Student: The target is an HMA domain-containing protein from Flavobacteriaceae, or possibly one domain of it: MKKIILALVVACSTLTIQAQELKKDEVQVTQQKPNKNKKVEFEVNGNCDMCKKRIEKAAYSVKGVKSAIWNADHQDIHLIIDESKCSVLDVQKAIAKVGHDTAGVKATDEQYGAIHGCCQYRTQETH

The starting binder is a nanobody: QVQLVESGGALVQPGGSLRLSCAASGFTLSGAANRWYRQAPGKEREWVAGISAINDRTSYEDSVKGRFTISRDDARNTVYLQMNSLKPEDTAVYYCAAADWSSWRLTEVERYWGQGTQVTVSS

Predicted complex (target, then binder):
């Protein structure tokens, strides 16, 4: 009777250890890792070099923005961001706050109205 | 299936005019940025003109400003490039392009290109 009991205890111990390792690996595999150098592009409206400076300054004010280059001809911004520190939406909100419409967030009429008249890019809609 | 089809390219003399058309099927142009590009022999493709997606803002490359006009007919789902006072330097294959920013995935832009239409300005 004593020899049979000892063999059953050893077999149960080995099965428990394998289940523990599989659970840890599956949990870690299902978690997405933030990209510290995420390349991002979205539309931002503006007219001129004054707008370029304002838009890029607003983008850089968000922690985690590593690069911000706005192109007036294309009406877009190219970013490199650290996803562990900020989101695309964070940058869009910051740009909209200084009066520039973005693909995901439009400036309020008050924010837009506060920019200099030569920078007021919405004129195509008012006709 | 998304398709952009350019038409209207021709041989013209310097000072002439042409109107290029780009008809879209499979998506709506008015919700996207609409752009014209050109590529001259041995050169890189360059941006010429565009209509923005958000506020329908028109913009032009400096060398065509005052001579070219971009426009869109929403009823026909077609974008145009009116080209006036044409110069030999305008000789290129002209491409229509669209960029769709309406996706909830704002970090990726779907881009569509036509096959191009040849414009030749020669005396």
């Amino acid at each position: 009777m004593k020899k049979i009991i000892l063999a059953l205890v050893v077999a149960c111990s080995t099965l428990t250890i394998q289940a523990q390792e599989l659970k840890k690996d599956e949990v870690q595999v299902t978690q997405q890792k933030p990209n510290k150098n995420k390349k991002v592009e979205f539309e931002v409206n503006g007219n001129c070099d004054m707008c370029k400076k304002r838009i890029e300054k607003a983008a850089y004010s968000v922690k985690g923005v590593k690069s911000a280059i706005w192109n007036a001809d294309h009406q877009d911004i190219h970013l490199i961001i650290d996803e562990s520190k900020c989101s695309v939406l964070d940058v869009q909100k910051a740009i909209a706050k200084v009066g520039h419409d973005t693909a995901g967030v439009k400036a309020t009429d008050e924010q837009y109205g506060a920019i200099h008249g030569c920078c007021q890019y919405r004129t195509q809609e008012t006709h | 299936q998304v398709q952009l089809v350019e038409s209207g390219g021709a041989l013209v003399q310097p000072g002439g005019s042409l109107r290029l058309s780009c008809a879209a099927s499979g998506f709506t142009l008015s919700g996207a940025a609409n752009r014209w590009y050109r590529q001259a022999p041995g050169k890189e493709r360059e941006w010429v003109a565009g209509i923005s997606a958000i506020n329908d803002r028109t913009s032009y490359e400096d060398s065509v400003k005052g001579r070219f006009t971009i426009s869109r007919d929403d009823a026909r789902n077609t974008v145009y490039l009116q080209m006036n006072s044409l110069k030999p330097e305008d000789t290129a294959v002209y491409y229509c392009a669209a960029a769709d920013w309406s996706s909830w995935r704002l970090t990726e832009v779907e881009r569509y290109w036509g096959q191009g239409t040849q414009v030749t300005v020669s005396s």

Numbering runs sequentially along each chain, with no antibody scheme. Where do the two meet?

Tutor: The site spans the target's strand around E41 and E43, its D73 to D76 stretch, and nearby loops. The binder's CDR1 offers R35 to target D76, CDR2 reaches target E43, N45 and Q75, and CDR3 covers target E41 to E43. Every structure and outcome here comes from prediction, with nothing measured in an experiment.

Student: With that nanobody as the template, what does S52Q/R111S do?

Tutor: It is computed to be strongly unfavorable, so the template stays. Binder S52 rests against target Q75, and binder R111 forms a salt bridge with target E41. The mutant cannot be placed reliably. Glutamine may be too long, or serine too short, but the effects cannot be separated.

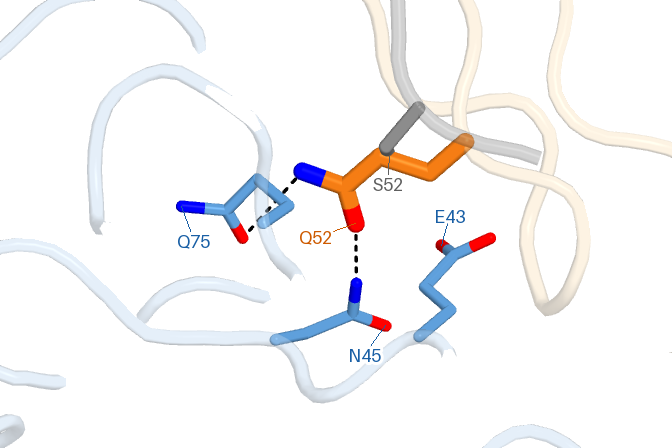
S52Q near target E43, N45 and Q75, with the old side chain gray, the new one orange and target residues blue. Here and below, any dashes link polar atoms that lie close in one sampled model; some don't hold up in repeat predictions, and the text doesn't count them.

Student: What about R57T/W101K?

Tutor: This mutant comes out behind in the prediction. Binder R57 hydrogen-bonds to target G46, N47, Q75 and Y121, while binder W101 lies across target E41, F42, E43 and A103. The new arrangement is uncertain, though losing either arginine's reach or the broad ring could be costly.

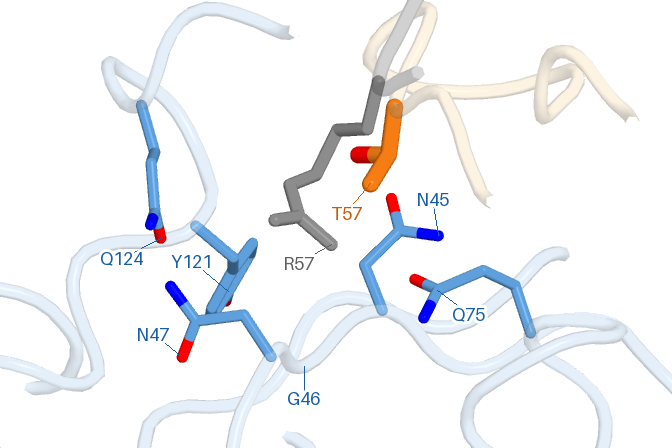
R57T with target G46, N47, Q75 and Y121.

Student: And R105L/V109P?

Tutor: The calculation favors it, and it becomes the template. Neither residue at binder position 105 holds a steady contact, but proline settles against target E41, which valine only grazes. Binder T107 leaves target V88 for K38 and gains a backbone-to-backbone hydrogen bond with target E41. Proline may shape the loop for that pairing, although neither mutation is tested alone.

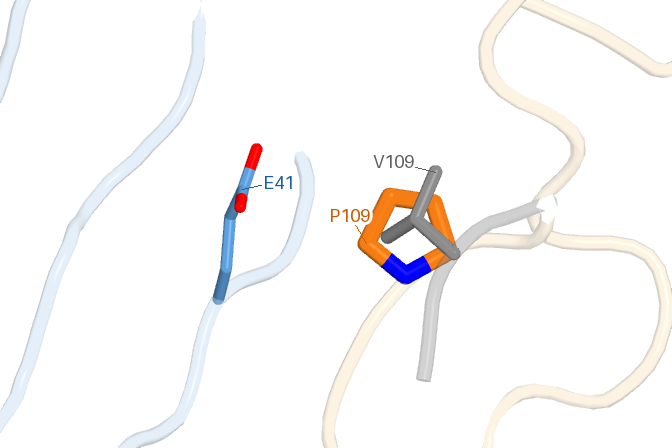
V109P beside target E41.

Student: How does S52T/W101Y/T107G fare?

Tutor: It comes out ahead in the prediction, and all three mutations carry forward. Threonine keeps the contact with target Q75 and adds E43. Tyrosine still covers target E41 to E43, now hydrogen-bonding to E41 and D76 instead of E43. Glycine retains the backbone bond to target E41, which needs no side chain. Binder W104 also gains contact with target Q92 and A103. The credit belongs to the set.

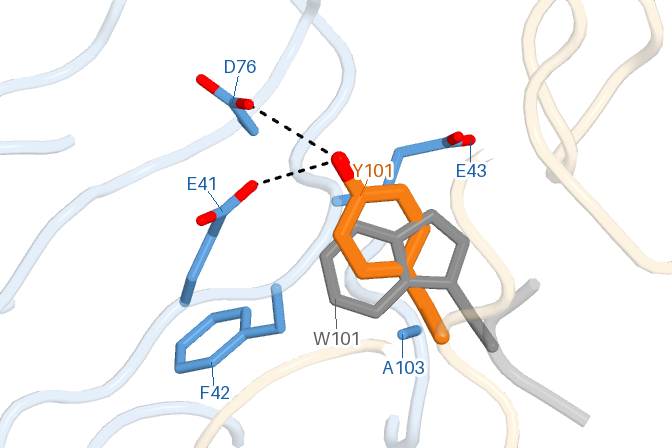
W101Y with target E41, F42, E43, D76 and A103.

Student: What happens with D56N/W104Q?

Tutor: It is computed to be about neutral, so the template stands. Binder position 56 has no lasting contact either way. Glutamine gives up tryptophan's contacts with target L89, Q92, A103 and G104, while binder E108 gains a salt bridge to target K38, which may compensate.

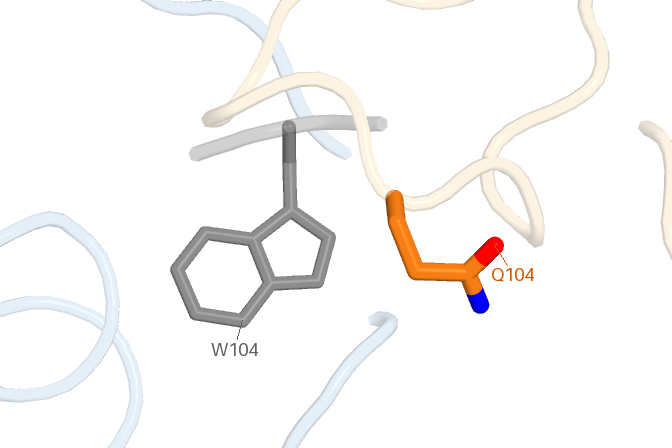
W104Q, with the old binder laid onto the new pose and no target residue near enough to draw.

Student: And L106S alone?

Tutor: The prediction is essentially level, and the mutation is not kept. Leucine only brushes target K38, whereas serine hydrogen-bonds to it through the binder's backbone. The side chain itself seems to matter little.

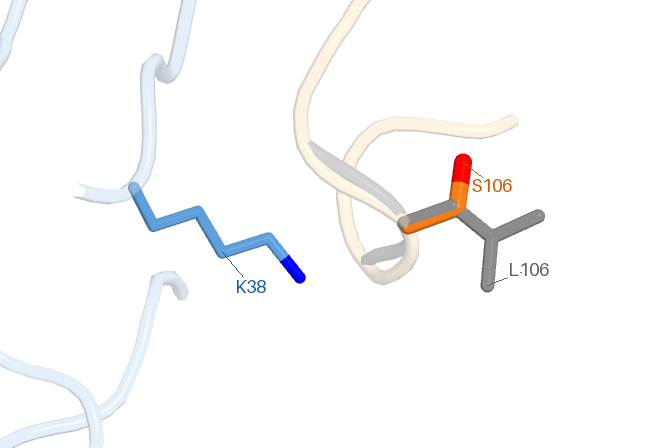
L106S beside target K38.

Student: What does R57Y do?

Tutor: It is heavily disfavored by the calculation. The template's arginine hydrogen-bonds to the target backbone at G46, Y121 and Q124, and also to N47 and Q75. With tyrosine, no dependable binding mode emerges. A ring with one hydroxyl probably cannot replace arginine's fan of hydrogen-bond donors.

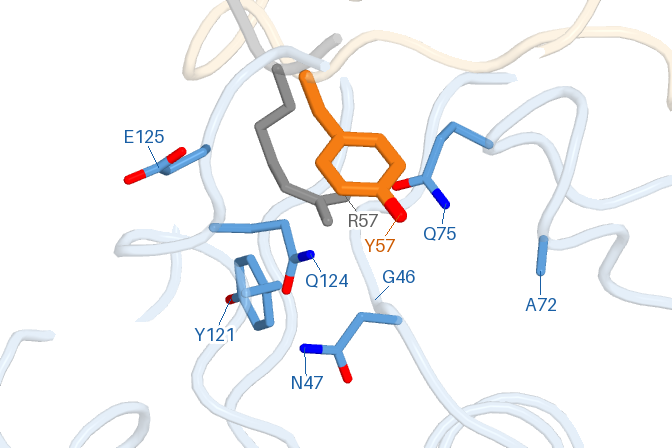
R57Y with target G46, N47, Q75, Y121 and Q124.

Student: How about R35S/R111N?

Tutor: That mutant falls far behind in the prediction. Binder R35 forms a salt bridge with target D76 and a hydrogen bond to the backbone of target H74, while binder R111 pairs with target E41. The mutant's placement is unresolved. Short, neutral side chains plausibly leave these acidic residues without partners, but either mutation could dominate.

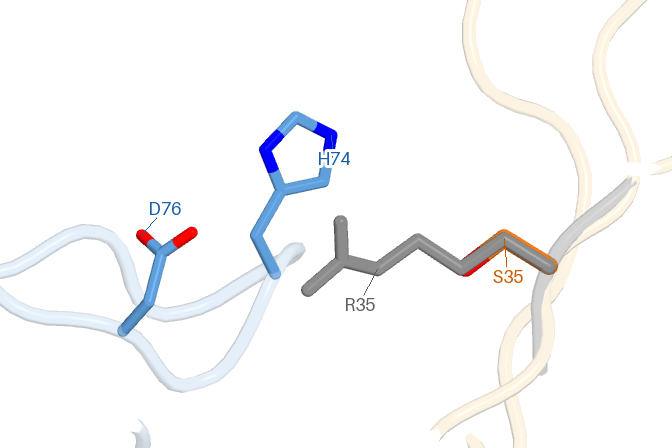
R35S, with the mutant laid onto the earlier design's pose, beside target H74 and D76.

Student: What comes of D56V/Y101F/W104N?

Tutor: The calculation finds little difference, and the template is unchanged. Binder position 56 still has no steady partner. Phenylalanine loses tyrosine's hydrogen bonds to target E41 and D76 but still covers the strand, suggesting that the ring matters more than the hydroxyl. Asparagine only skims the target around Q92, and the salt bridge from binder E108 to target K38 appears again.

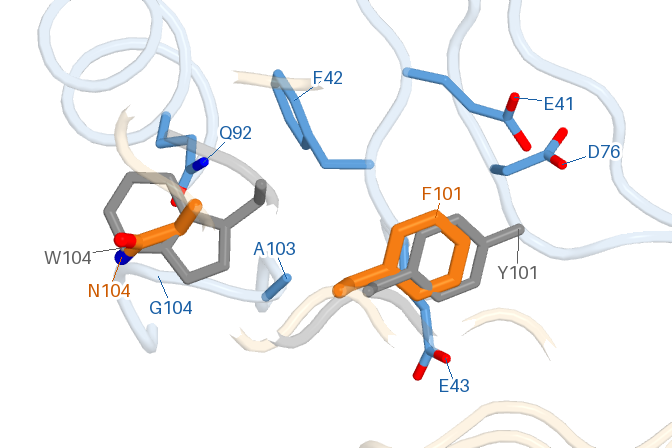
Y101F/W104N with target E41, F42, E43, D76, Q92 and G104.

Student: And I54H/P109Y?

Tutor: It is computed to be very unfavorable. Binder I54 nestles among target E43, D101, T102 and A103, its backbone bonded to E43, and binder P109 leans on target E41. The mutant has no trustworthy pose. Histidine may fit that niche poorly, or losing proline may unsettle CDR3.

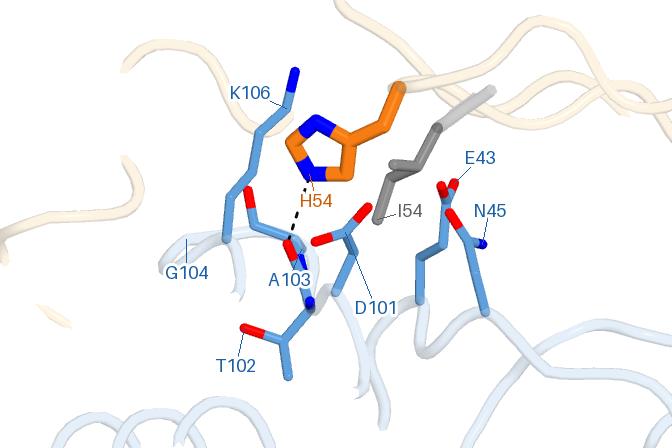
I54H with target E43, D101, T102 and A103.

Student: What about N55G/W104R/R111Y?

Tutor: The calculation disfavors it by a wide margin. In the template, N55 hydrogen-bonds to target N45 and D101, W104 lies against the target helix at L89 and Q92, and R111 pairs with target E41. With no reliable structure for the mutant, the contacts cannot say which change is responsible.

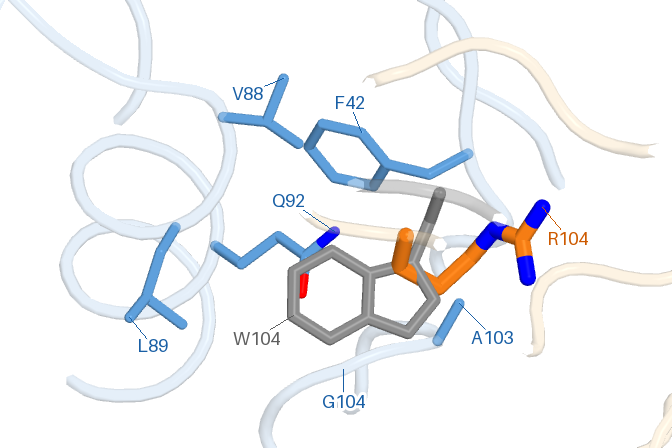
W104R with target L89, Q92, A103 and G104.

Student: How does L105D do?

Tutor: It roughly ties in the prediction, so leucine stays. Both side chains make only glancing contact with target V88, which may be why adding a charge changes so little.

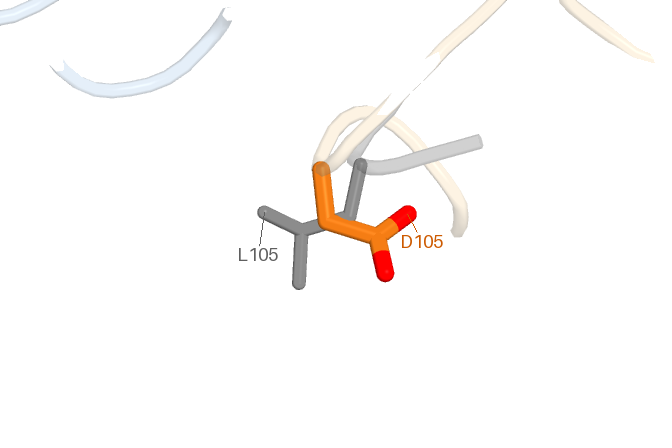
L105D, with no target residue close enough to show.

Student: And W104Y/R111Y?

Tutor: This pair is computed to be favorable and gives the new template. Binder Y104 stays against target A103 and G104, and its backbone hydrogen-bonds to target Q92. Binder Y111 trades the salt bridge with target E41 for a hydrogen bond plus packing, so a positive charge there appears dispensable. Binder L105 also meets target L89, while binder Y101 loses its bond to target D76. Either tyrosine could supply the gain.

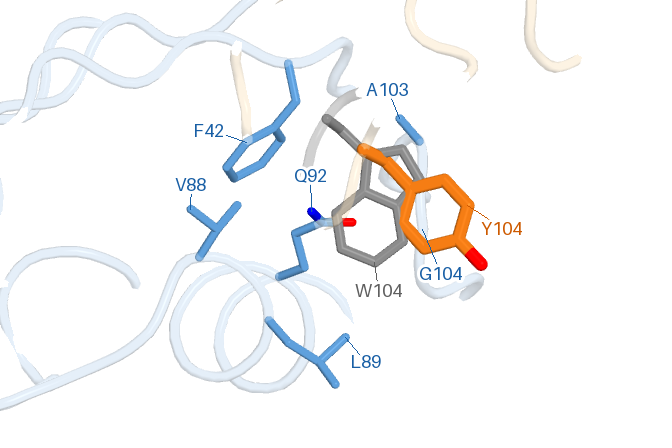
W104Y with target L89, Q92, A103 and G104.

Student: What does I54G/R57H do?

Tutor: It comes out far behind in the prediction. Binder I54 fits against target E43, N45, D101 and T102, and binder R57 bonds to target G46, N47, Q75 and Y121. No clear pose remains. Glycine removes the packing side chain and histidine lacks arginine's reach, so both may contribute.

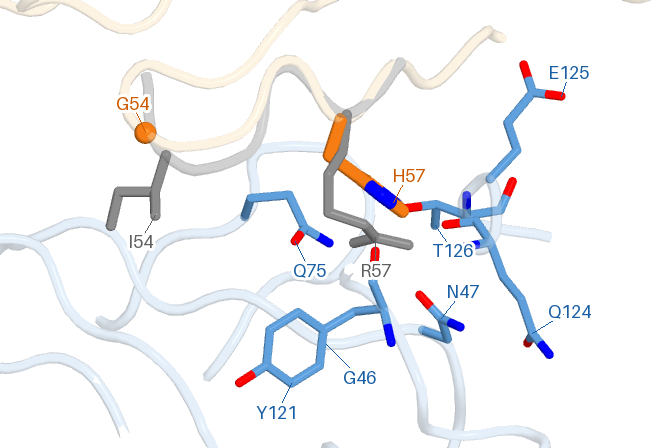
I54G/R57H with target G46, N47, Q75 and Y121.

Student: And N55G by itself?

Tutor: It is strongly disfavored by the calculation. Asparagine hydrogen-bonds to target N45 and D101 and touches target R122, and without it the binder's position becomes uncertain. Losing the amide, perhaps along with loosening the loop, is the likely cause. This mutation might also account for the N55G/W104R/R111Y result.

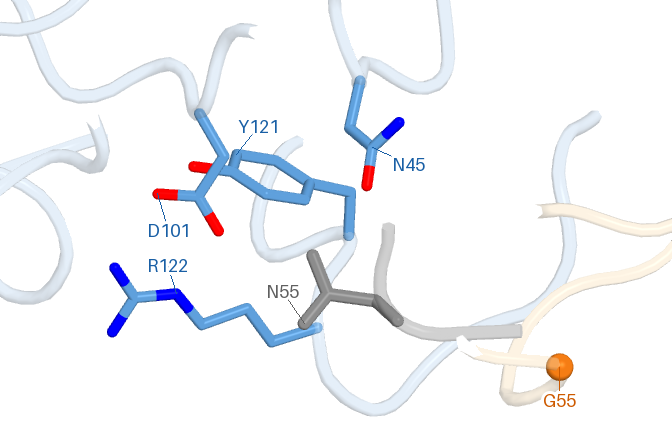
N55G, with the mutant laid onto the earlier design's pose, near target N45, D101, Y121 and R122.

Student: What happens with A99V?

Tutor: The prediction puts it ahead, and it joins the template. Neither residue makes steady contact with the target. Elsewhere, binder R57 loses packing against target N45, as does binder Y101 against target E41, so the contacts do not explain the gain. Valine might support CDR3 from within, but that is conjecture.

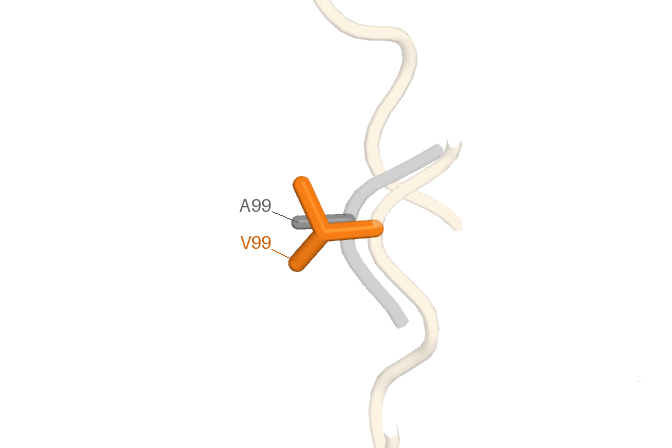
A99V, with no target residue near enough to draw.

Student: How about Y101N/Y111I?

Tutor: It is computed to be unfavorable, and the tyrosines stay. Binder Y101 covers target F42, E43 and A103, whereas asparagine hardly reaches the latter two. Isoleucine loses binder Y111's hold on target E41. Both mutations thin the contact with the target strand, which probably explains the decline.

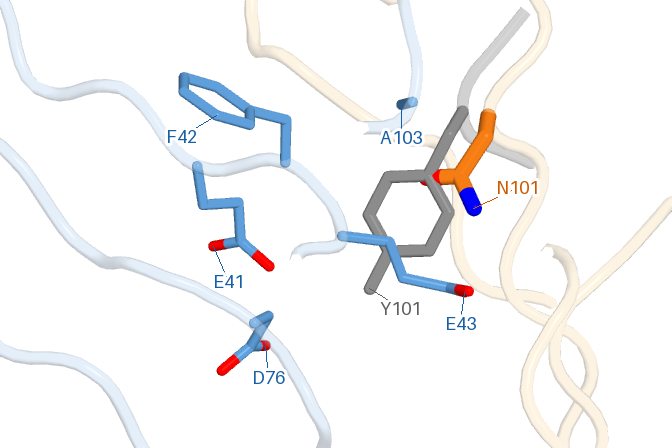
Y101N with target E41, F42, E43, D76 and A103.

Student: Which design is best overall?

Tutor: The one carrying S52T/A99V/W101Y/W104Y/R105L/T107G/V109P/R111Y, which comes out far ahead of the start and has a confidently predicted interface: QVQLVESGGALVQPGGSLRLSCAASGFTLSGAANRWYRQAPGKEREWVAGITAINDRTSYEDSVKGRFTISRDDARNTVYLQMNSLKPEDTAVYYCAAVDYSSYLLGEPEYYWGQGTQVTVSS

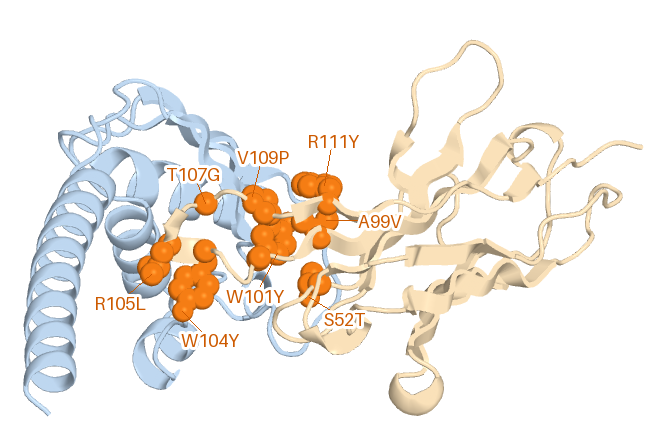
The final complex, with the target pale blue, the binder pale orange and side chains that differ from the start as orange spheres.

Student: So what does this target want from a binder?

Tutor: The predictions most clearly favor keeping CDR2's polar contacts: an amide at 55 for target N45 and D101, and arginine at 57 for target N47, Q75 and the nearby backbone. Glycine at 55 or tyrosine at 57 is enough for a large computed loss. With less certainty, since the evidence comes from combined mutations, they favor binder R35 facing target D76, a branched hydrophobic residue at 54, and a small one such as threonine at 52.

In CDR3, they favor covering the target strand from E41 to E43, with an aromatic ring at binder position 101, backbone pairing at 107, proline at 109, and a side chain at 111 that can reach and bond to target E41, such as tyrosine. Valine is favored at binder position 99 for unclear reasons, while 56, 104, 105 and 106 accept varied side chains. Avoid shortening the residues that reach the target's acidic groups and loop backbone, and be wary of larger side chains at binder positions 52, 54 and 109.